Student: The target is a pyrophosphatase from Paenibacillus, possibly a single domain of it: MKFNDVVERVEKVSSQYCRKFNIERDNDWFLLKIQEELGELVQCYLESAGKARSRGRSLEELKENFQNELVDLLCLTMAMARFNDLELEEAIQEKWLK

The starting binder is a nanobody, numbered sequentially along its chain: EVQLVESGGGLVQPGGSLTLSCAASGFTFSKYVMAWYRQAPGKKRELVAGIARDGGTYYDDSVKGRFTISRDNAKNSVYLQMNSLRAEDTAVYYCARSKSKYSVDIYDVWGQGTLVTVSS

Co-folded model of the target and the binder:
Amino acid sequence: MKFNDVVERVEKVSSQYCRKFNIERDNDWFLLKIQEELGELVQCYLESAGKARSRGRSLEELKENFQNELVDLLCLTMAMARFNDLELEEAIQEKWLK
Amino acid sequence: EVQLVESGGGLVQPGGSLTLSCAASGFTFSKYVMAWYRQAPGKKRELVAGIARDGGTYYDDSVKGRFTISRDNAKNSVYLQMNSLRAEDTAVYYCARSKSKYSVDIYDVWGQGTLVTVSS
């Protein structure tokens, strides 16, 4: 699956979710959700690194939770970019890959 | 052990009101979409109402304006306020947790159900 196809499908998931729950998507909503997901990622990291209170999770559960929080953060960023009509693949090539 | 436990069901007359409660444990409640489903005898289980992490809501057309879903993340609880009850609302009501944070159609944890009977 190509990068732009993933971005389109991810944006569609976000759109369907917000339509279902009558949530108005705007850049404020996206930024607040991205901030929320970043906080959850930090929390998962701190638990896995032994720097936060353990909640009785196994090592495999901790690794899966970390992966899931990274994915949530990434996909919200992709959805926001598509919502703003940004061409992420081209922007990444220009800014990072040249 | 992920658990959802419903309560508050009972017998009520048409036009009456009930509040259903669902207590969650064993997972980070605030991260999930929560929903109420119902199943009448001989019918398929159907979605009644849903509530997103940030409080956005969905209602089936048959209950819109009469039912209100709410959540209290500090108490790990989701509620269904049912007003203007009708005989057609008679069913077992189930609390459900979404499979993922942004899932709208897939629920992977269910409570045991609480019976609501509306009869004259």
């Amino acid at each position: 699956m190509k990068f732009n196809d993933v971005v389109e499908r991810v944006e569609k998931v976000s759109s369907q979710y917000c339509r279902k729950f009558n949530i108005e998507r705007d850049n404020d909503w996206f930024l607040l959700k991205i901030q929320e997901e970043l906080g959850e990622l930090v929390q998962c990291y701190l638990e896995s690194a032994g720097k936060a209170r353990s909640r009785g999770r196994s090592l495999e559960e901790l690794k899966e939770n970390f992966q899931n929080e990274l994915v949530d953060l990434l996909c919200l960023t992709m959805a926001m970019a598509r919502f703003n009509d940004l061409e992420l693949e081209e922007a990444i090539q220009e800014k990072w890959l040249k | 052990e992920v658990q959802l436990v419903e309560s508050g069901g009972g017998l009520v007359q048409p036009g009456g009101s009930l509040t259903l409660s669902c207590a969650a444990s064993g997972f980070t409640f605030s991260k999930y979409v929560m929903a109420w489903y119902r199943q009448a005898p001989g019918k398929k289980r159907e979605l009644v109402a849903g509530i997103a992490r940030d409080g956005g809501t969905y209602y089936d057309d048959s209950v819109k304006g009469r039912f209100t879903i709410s959540r209290d993340n500090a108490k790990n609880s989701v509620y269904l306020q049912m007003n203007s009850l009708r005989a057609e609302d008679t069913a077992v009501y189930y609390c459900a947790r979404s499979k993922s944070k942004y899932s709208v159609d897939i629920y992977d944890v269910w409570g045991q159900g609480t019976l609501v009977t509306v009869s004259s």

What is the site like?

Tutor: On the target's helices, an aromatic patch of Y17 and F21, bordered by K20, W29 and K33, adjoins an acidic cluster of E36, E37, E40, E69 and D72. All structures and outcomes here come from computation, not measurement.

Student: The first step is K31->R/V33->I/A52->S/D54->E, across the binder's CDR1 and CDR2 loops. K31 contacts target E40 and E69, V33 and A52 rest on the aromatic patch, and D54 hydrogen-bonds to target W29. Does this improve predicted binding?

Tutor: Yes, and it becomes the best design so far, the base for what follows. R31 and I33 keep the same partners, and S52 rests on target F21. E54 hydrogen-bonds to target Y17 and forms a salt bridge with K33, though it nears negative E36. Its longer reach may help, but no replacement can be credited alone.

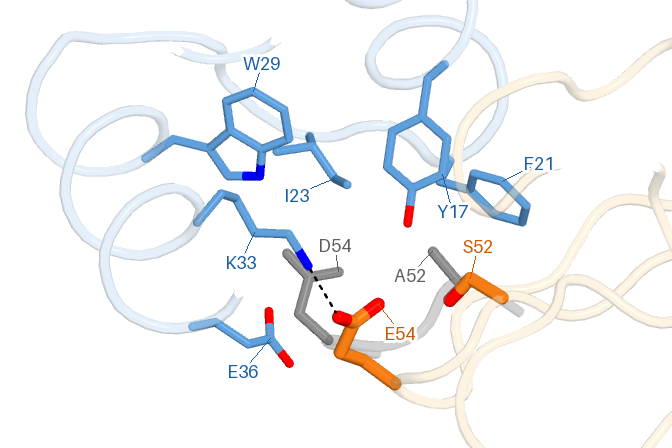
D54->E and A52->S beside target Y17, F21, W29 and K33, with old side chains gray, new ones orange and target residues blue. Only one of the repeated predictions is pictured each time, with dashes for its possible hydrogen bonds; the discussion ignores those that don't recur across predictions.

Student: Binder T28 hydrogen-bonds to target R57, while T57 grazes target K20 and F21. Would T28->D/T57->V tighten or loosen the modelled grip?

Tutor: Neither, likely, so both threonines stay. D28 has no lasting contact and V57 remains peripheral, suggesting that the lost hydrogen bond matters little.

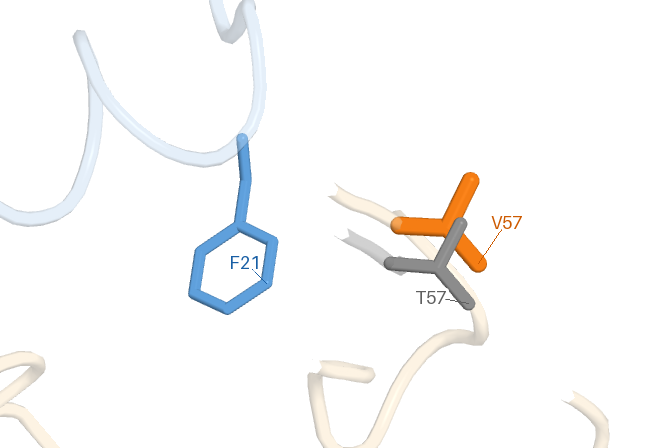
T57->V beside target F21.

Student: Next is R31->K/E54->N/Y102->D/V104->G. R31 and E54 hold those salt bridges. In CDR3, Y102 lies against target Y17, K33, E37 and L76, and V104 against target Y17, K20 and F21. Say whether this hurts or helps predicted binding.

Tutor: It hurts badly, and the binder can no longer be placed reliably. Stripping hydrophobic surface and putting aspartate near the acidic cluster are plausible causes.

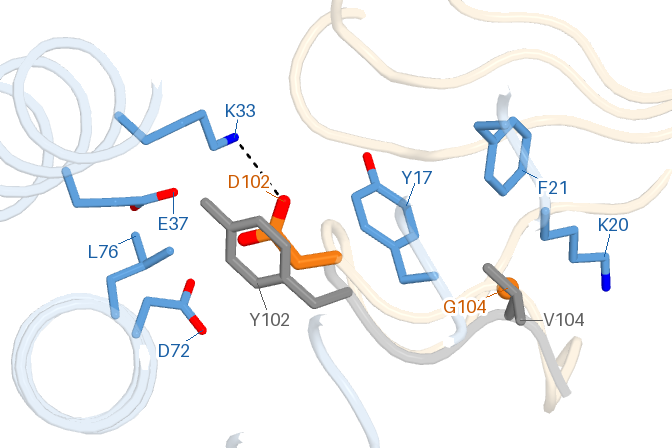
Y102->D and V104->G with target Y17, F21, E37 and L76.

Student: Y58 in CDR2 leans on target K20 and F21. Does Y58->A improve computed binding?

Tutor: No, it's roughly neutral, so Y58 stays. Alanine still reaches both residues, and binder D105 gains a salt bridge to target K20. The ring seems dispensable.

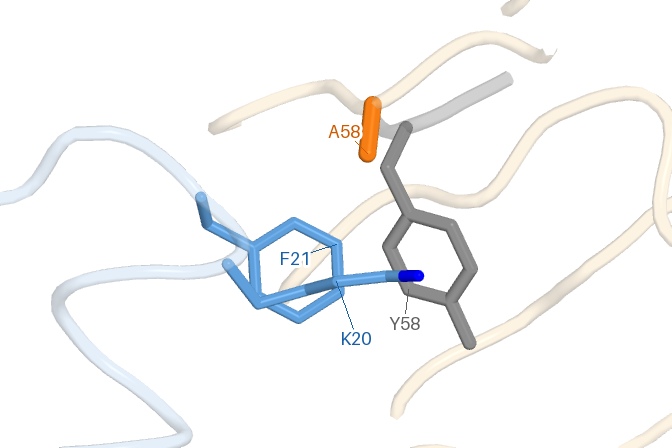
Y58->A beside target K20 and F21.

Student: Binder I33 sits against target Y17 and F21. Would I33->Y tighten or loosen the grip?

Tutor: Loosen it, the predictions say. Y33 keeps only target F21, which binder Y58 and V104 both lose. The larger ring probably crowds its neighbours off their shared patch.

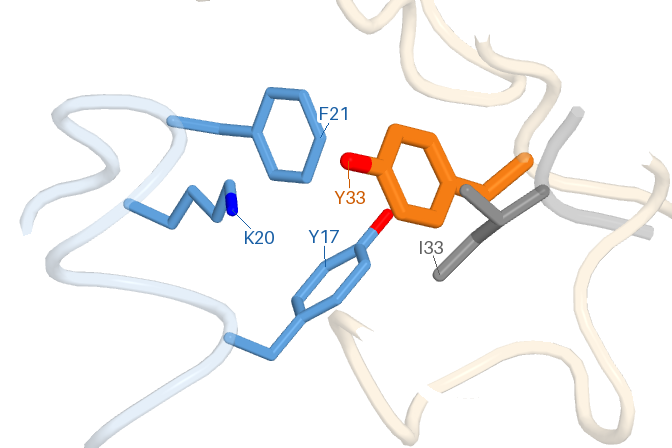
I33->Y beside target Y17, K20 and F21.

Student: Say whether T28->Y, replacing the threonine bonded to target R57, hurts or helps.

Tutor: Neither, by prediction, and it is not kept. Y28 spreads over target C44, E47, R57 and N65 and hydrogen-bonds to E47. The contacts don't explain why this brings no gain.

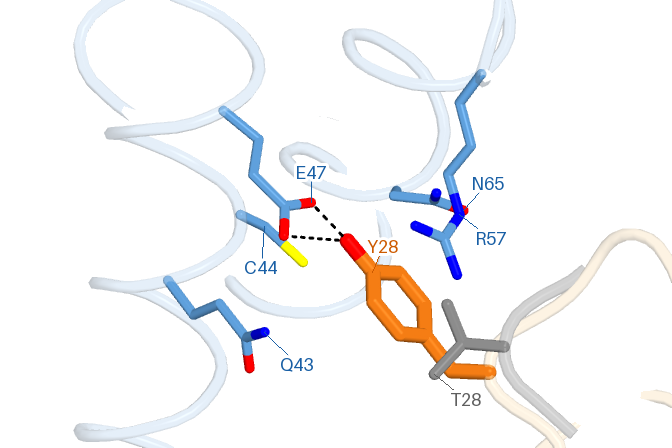
T28->Y with target C44, E47, R57 and N65.

Student: Consider G26->R/S52->R/E54->Q/Y58->I. G26 skims target E61, S52 and Y58 share target F21, and E54 bonds to target Y17 and K33. Does this improve binding?

Tutor: No, it makes predicted binding worse. R26 stays marginal, R52 lies on the aromatic patch, I58 keeps only target F21, and Q54 hydrogen-bonds to target E36 instead. The lost salt bridge or the bulk at 52 could be responsible.

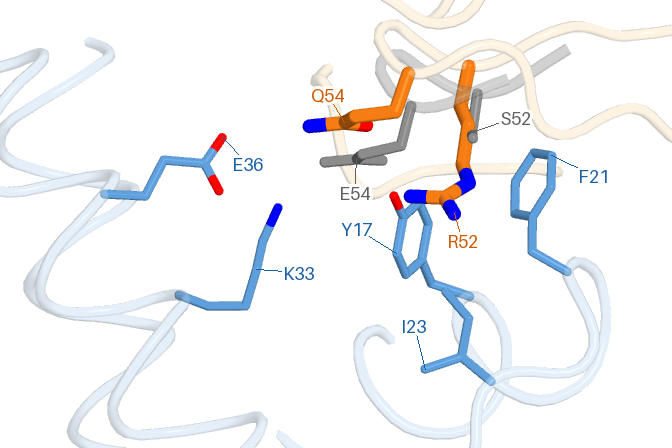
E54->Q and S52->R with target Y17, F21, K33 and E36.

Student: Binder F27 has no stable partner, and S52 touches target F21. Would F27->Y/S52->M tighten or loosen the modelled hold?

Tutor: Loosen it. Y27 only brushes target R57. M52 reaches target F21 and I23, while binder Y58 loses its F21 contact. Position 52 may have little room, though it doesn't change alone here.

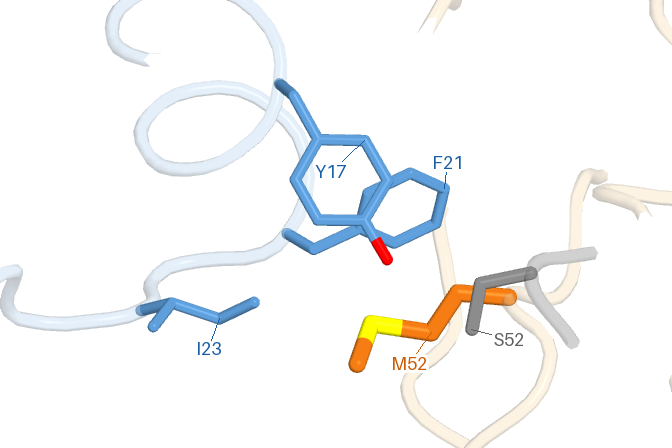
S52->M beside target Y17, F21 and I23.

Student: Binder I33 covers the aromatic patch, and Y58 meets target K20 and F21. Does I33->L/Y58->G hurt or help?

Tutor: It hurts predicted binding severely, leaving no trustworthy arrangement to inspect. Leucine's different branching might fit poorly, or glycine might make the end of CDR2 too flexible.

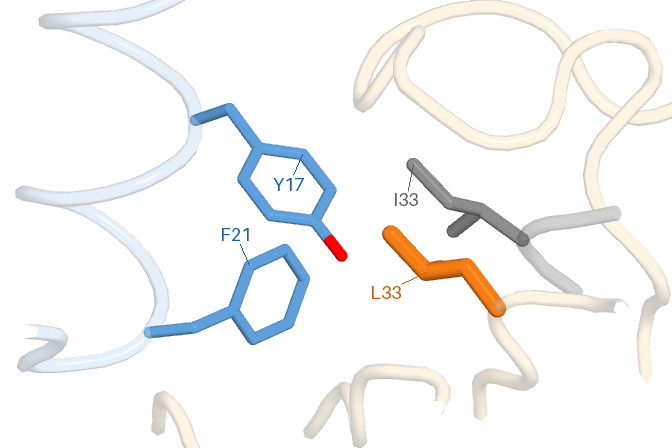
I33->L with target Y17 and F21.

Student: R53 in CDR2 forms salt bridges with target E36, E37 and E40, close to positive K33. Does R53->H improve predicted binding?

Tutor: Yes, and H53 joins the best design so far. It gives up those bridges and hydrogen-bonds to target K33, while binder T28 gains hydrogen bonds to target E61 and N65. Histidine is mostly uncharged, so relief from repulsion may outweigh the lost pairings.

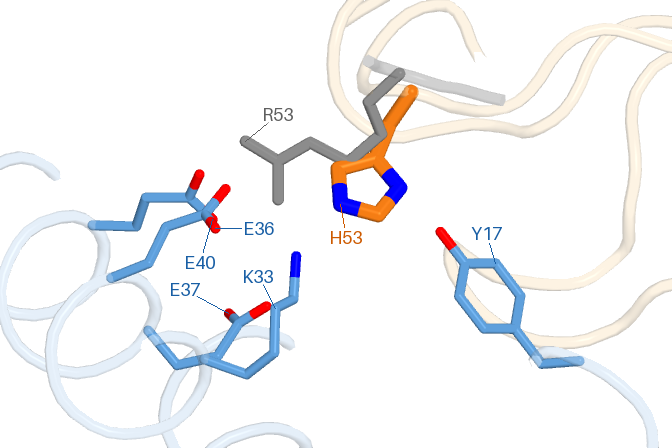
R53->H among target K33, E36, E37 and E40.

Student: Binder Y32 and I51 only graze target N68 and F21, respectively. Would Y32->L/I51->N tighten or loosen the computed grip?

Tutor: Loosen it. L32 has no settled partner and N51 stays marginal. Binder T28 loses its new hydrogen bonds, although S52 and H53 gain contacts with target Y17. The replaced residues may support the loops from within.

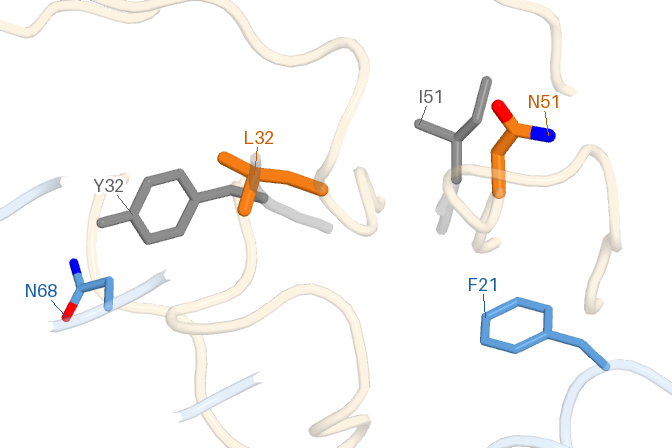
I51->N and Y32->L with target F21 and N68.

Student: Now R31->K/S100->G/Y102->D/V104->G. R31 pairs with target E69, S100 has no regular contact, and Y102 and V104 share target Y17, with Y102 also bonded to target E37. Say whether this hurts or helps.

Tutor: It is predicted to hurt greatly, and no dependable complex emerges. Y102->D/V104->G also features in an earlier collapse, which casts suspicion on that pair without isolating it.

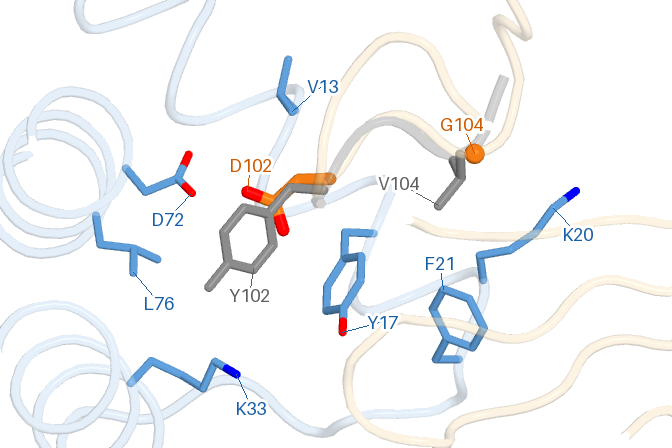
Y102->D and V104->G, overlaid on the earlier design's pose, with target Y17, F21, D72 and L76.

Student: Binder F27 now skims target E61, and Y58 still meets target K20 and F21. Does F27->R/Y58->F improve binding?

Tutor: No, the prediction is roughly neutral, and neither is kept. R27 forms a salt bridge with target E61, F58 keeps both partners, and T28 loses its bond to target N65. An exposed charge pair at the rim may be worth little.

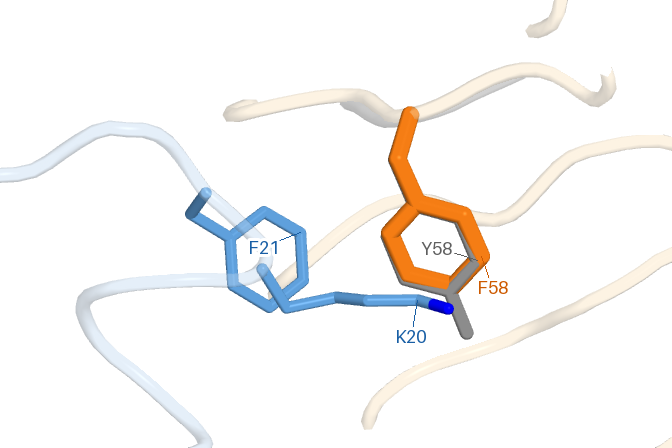
Y58->F beside target K20 and F21.

Student: In G26->E/Y32->I/I51->L/D105->L, the old residues just brush target E61, N68, F21 and K20, respectively. Would this tighten or loosen the predicted grip?

Tutor: Loosen it considerably. L105 meets target Q16, but E26 and I32 find no firm partner, L51 stays marginal, and T28 loses its hydrogen bonds. Altered loop support is possible, though the contacts don't fully explain so large a drop.

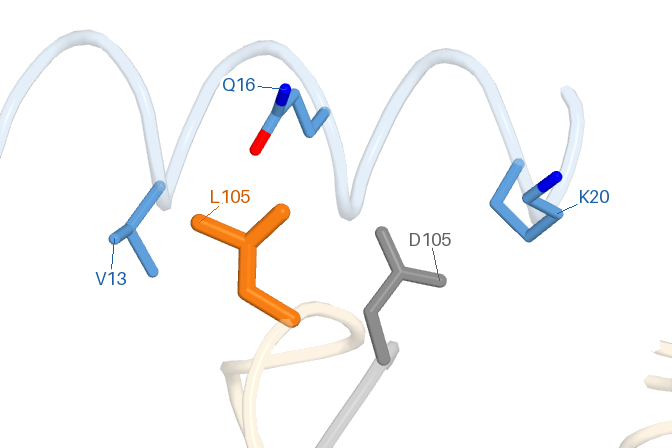
D105->L beside target V13, Q16 and K20.

Student: Binder Y58 rests on target K20 and F21, while S100 in CDR3 holds nothing steadily. Say whether Y58->A/S100->G hurts or helps computed binding.

Tutor: It helps, and this becomes the best design so far. A58 keeps both contacts and G100 has no stable one. Binder S52 and H53 gain hydrogen bonds to target Y17 and R31 regains target E40, while T28 loses its bonds. Glycine may let CDR3 settle differently, but the neutral result for Y58->A alone comes from an earlier design, so the credit is uncertain.

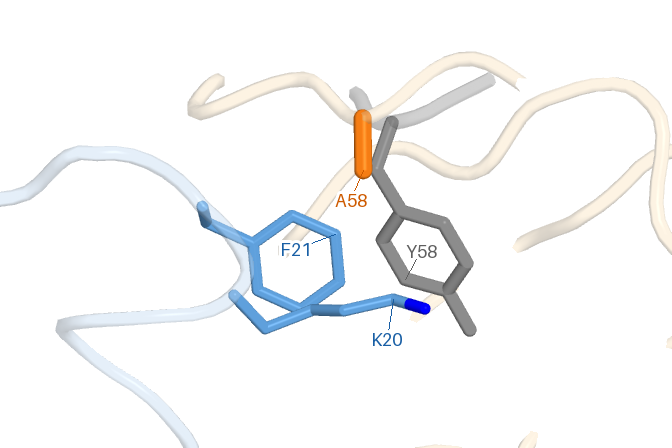
Y58->A with target K20 and F21.

Student: Take I51->L/S52->P/E54->S/G56->L, all in CDR2. I51 and G56 skim target F21, S52 bonds to target Y17, and E54 to target Y17, W29 and K33. Does this improve binding?

Tutor: No, it makes predicted binding much worse. Both leucines remain peripheral. P52 covers the aromatic patch without a hydrogen bond, S54 bonds to target K33 and E36, and H53 leaves target Y17. Dismantling that polar network is a likely cause, and proline may also strain the loop.

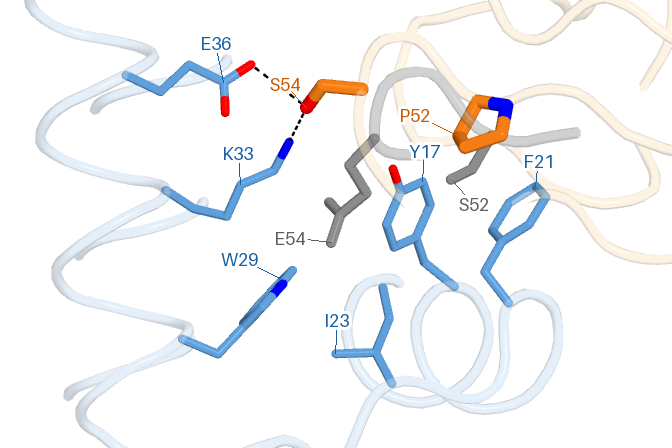
E54->S and S52->P with target Y17, F21, W29, K33 and E36.

Student: Binder K101 forms salt bridges with target E37, E40 and E69. Y102 nestles against target Y17, W29 and L76 and hydrogen-bonds to E37. Would K101->L/Y102->L tighten or loosen the modelled grip?

Tutor: Loosen it sharply. L101 merely touches target D72, and L102 target S14 and Y17. Leucine cannot balance the acidic cluster's charge, which probably accounts for part of the loss.

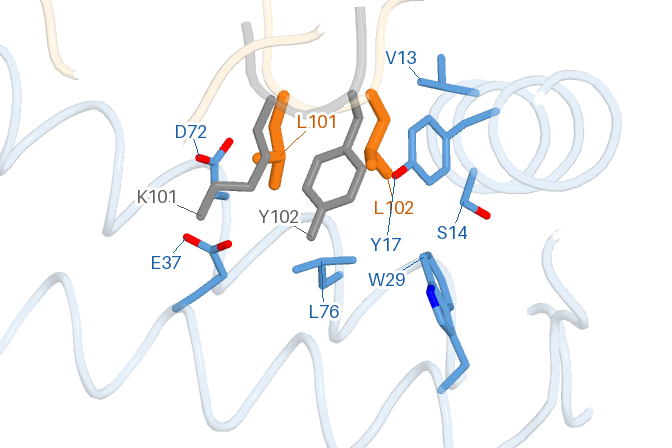
Y102->L and K101->L with target S14, Y17, E37 and D72.

Student: And Y102->L alone, starting from those same tyrosine contacts: does it hurt or help?

Tutor: It hurts predicted binding, though less than the pair. L102 again meets target S14 and Y17, giving up W29, L76 and the E37 bond. Tyrosine's ring and hydroxyl appear useful, and the comparison suggests that binder K101 matters too.

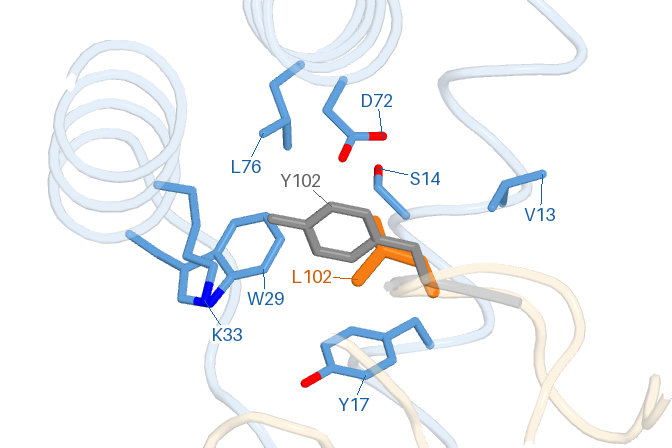
Y102->L with target S14, Y17, W29 and L76.

Student: Binder H53 lies against target Y17 and K33 and hydrogen-bonds to both. Does H53->K improve binding?

Tutor: No, binding is expected to worsen. K53 forms salt bridges with target E36 and E37 but brings positive charge near K33. Binder S52 and E54 also lose hydrogen bonds to target Y17 and W29, respectively. As with arginine, a long cation seems to suit this spot less well than histidine.

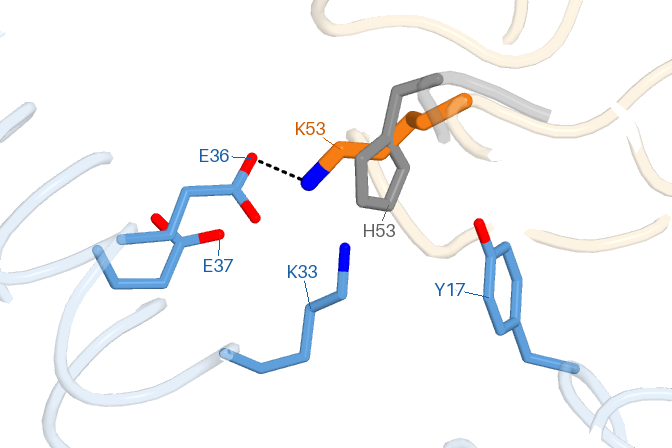
H53->K among target Y17, K33, E36 and E37.

Student: Which design is best overall?

Tutor: The one carrying K31->R/V33->I/A52->S/R53->H/D54->E/Y58->A/S100->G. Its interface is modelled with confidence, and it is predicted to bind far better than the start: EVQLVESGGGLVQPGGSLTLSCAASGFTFSRYIMAWYRQAPGKKRELVAGISHEGGTAYDDSVKGRFTISRDNAKNSVYLQMNSLRAEDTAVYYCARSKGKYSVDIYDVWGQGTLVTVSS

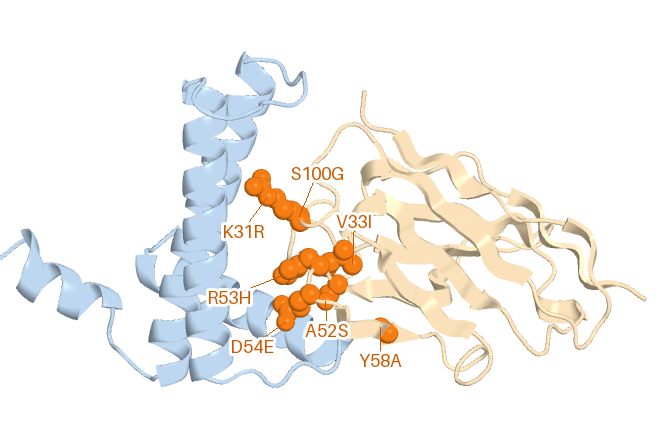
The whole final complex, with the target pale blue, the binder pale orange and side chains that differ from the start as orange spheres.

Student: What does this target want from a binder?

Tutor: The predictions favor positive charge facing the acidic cluster, from binder R31 and K101, and a tyrosine at 102 that both fills space and hydrogen-bonds to target E37. Around the aromatic patch they favor modest hydrophobic side chains, binder I33 and V104, with alanine sufficient at 58 and glycine accompanying it at 100. In CDR2 they favor a small S52, a mostly neutral H53 and an acidic E54, which together bond to target Y17, W29 and K33. Binder D105 pairs with target K20. Several of these preferences rest on grouped replacements.

The predictions argue against a long cation at binder position 53, tyrosine at 33, and leucine at 101 or 102. Less certainly, they discourage bulk or proline at 52, stripping Y102 and V104, and disturbing Y32 and I51. Extra rim contacts from positions 27 and 28 bring no clear predicted gain.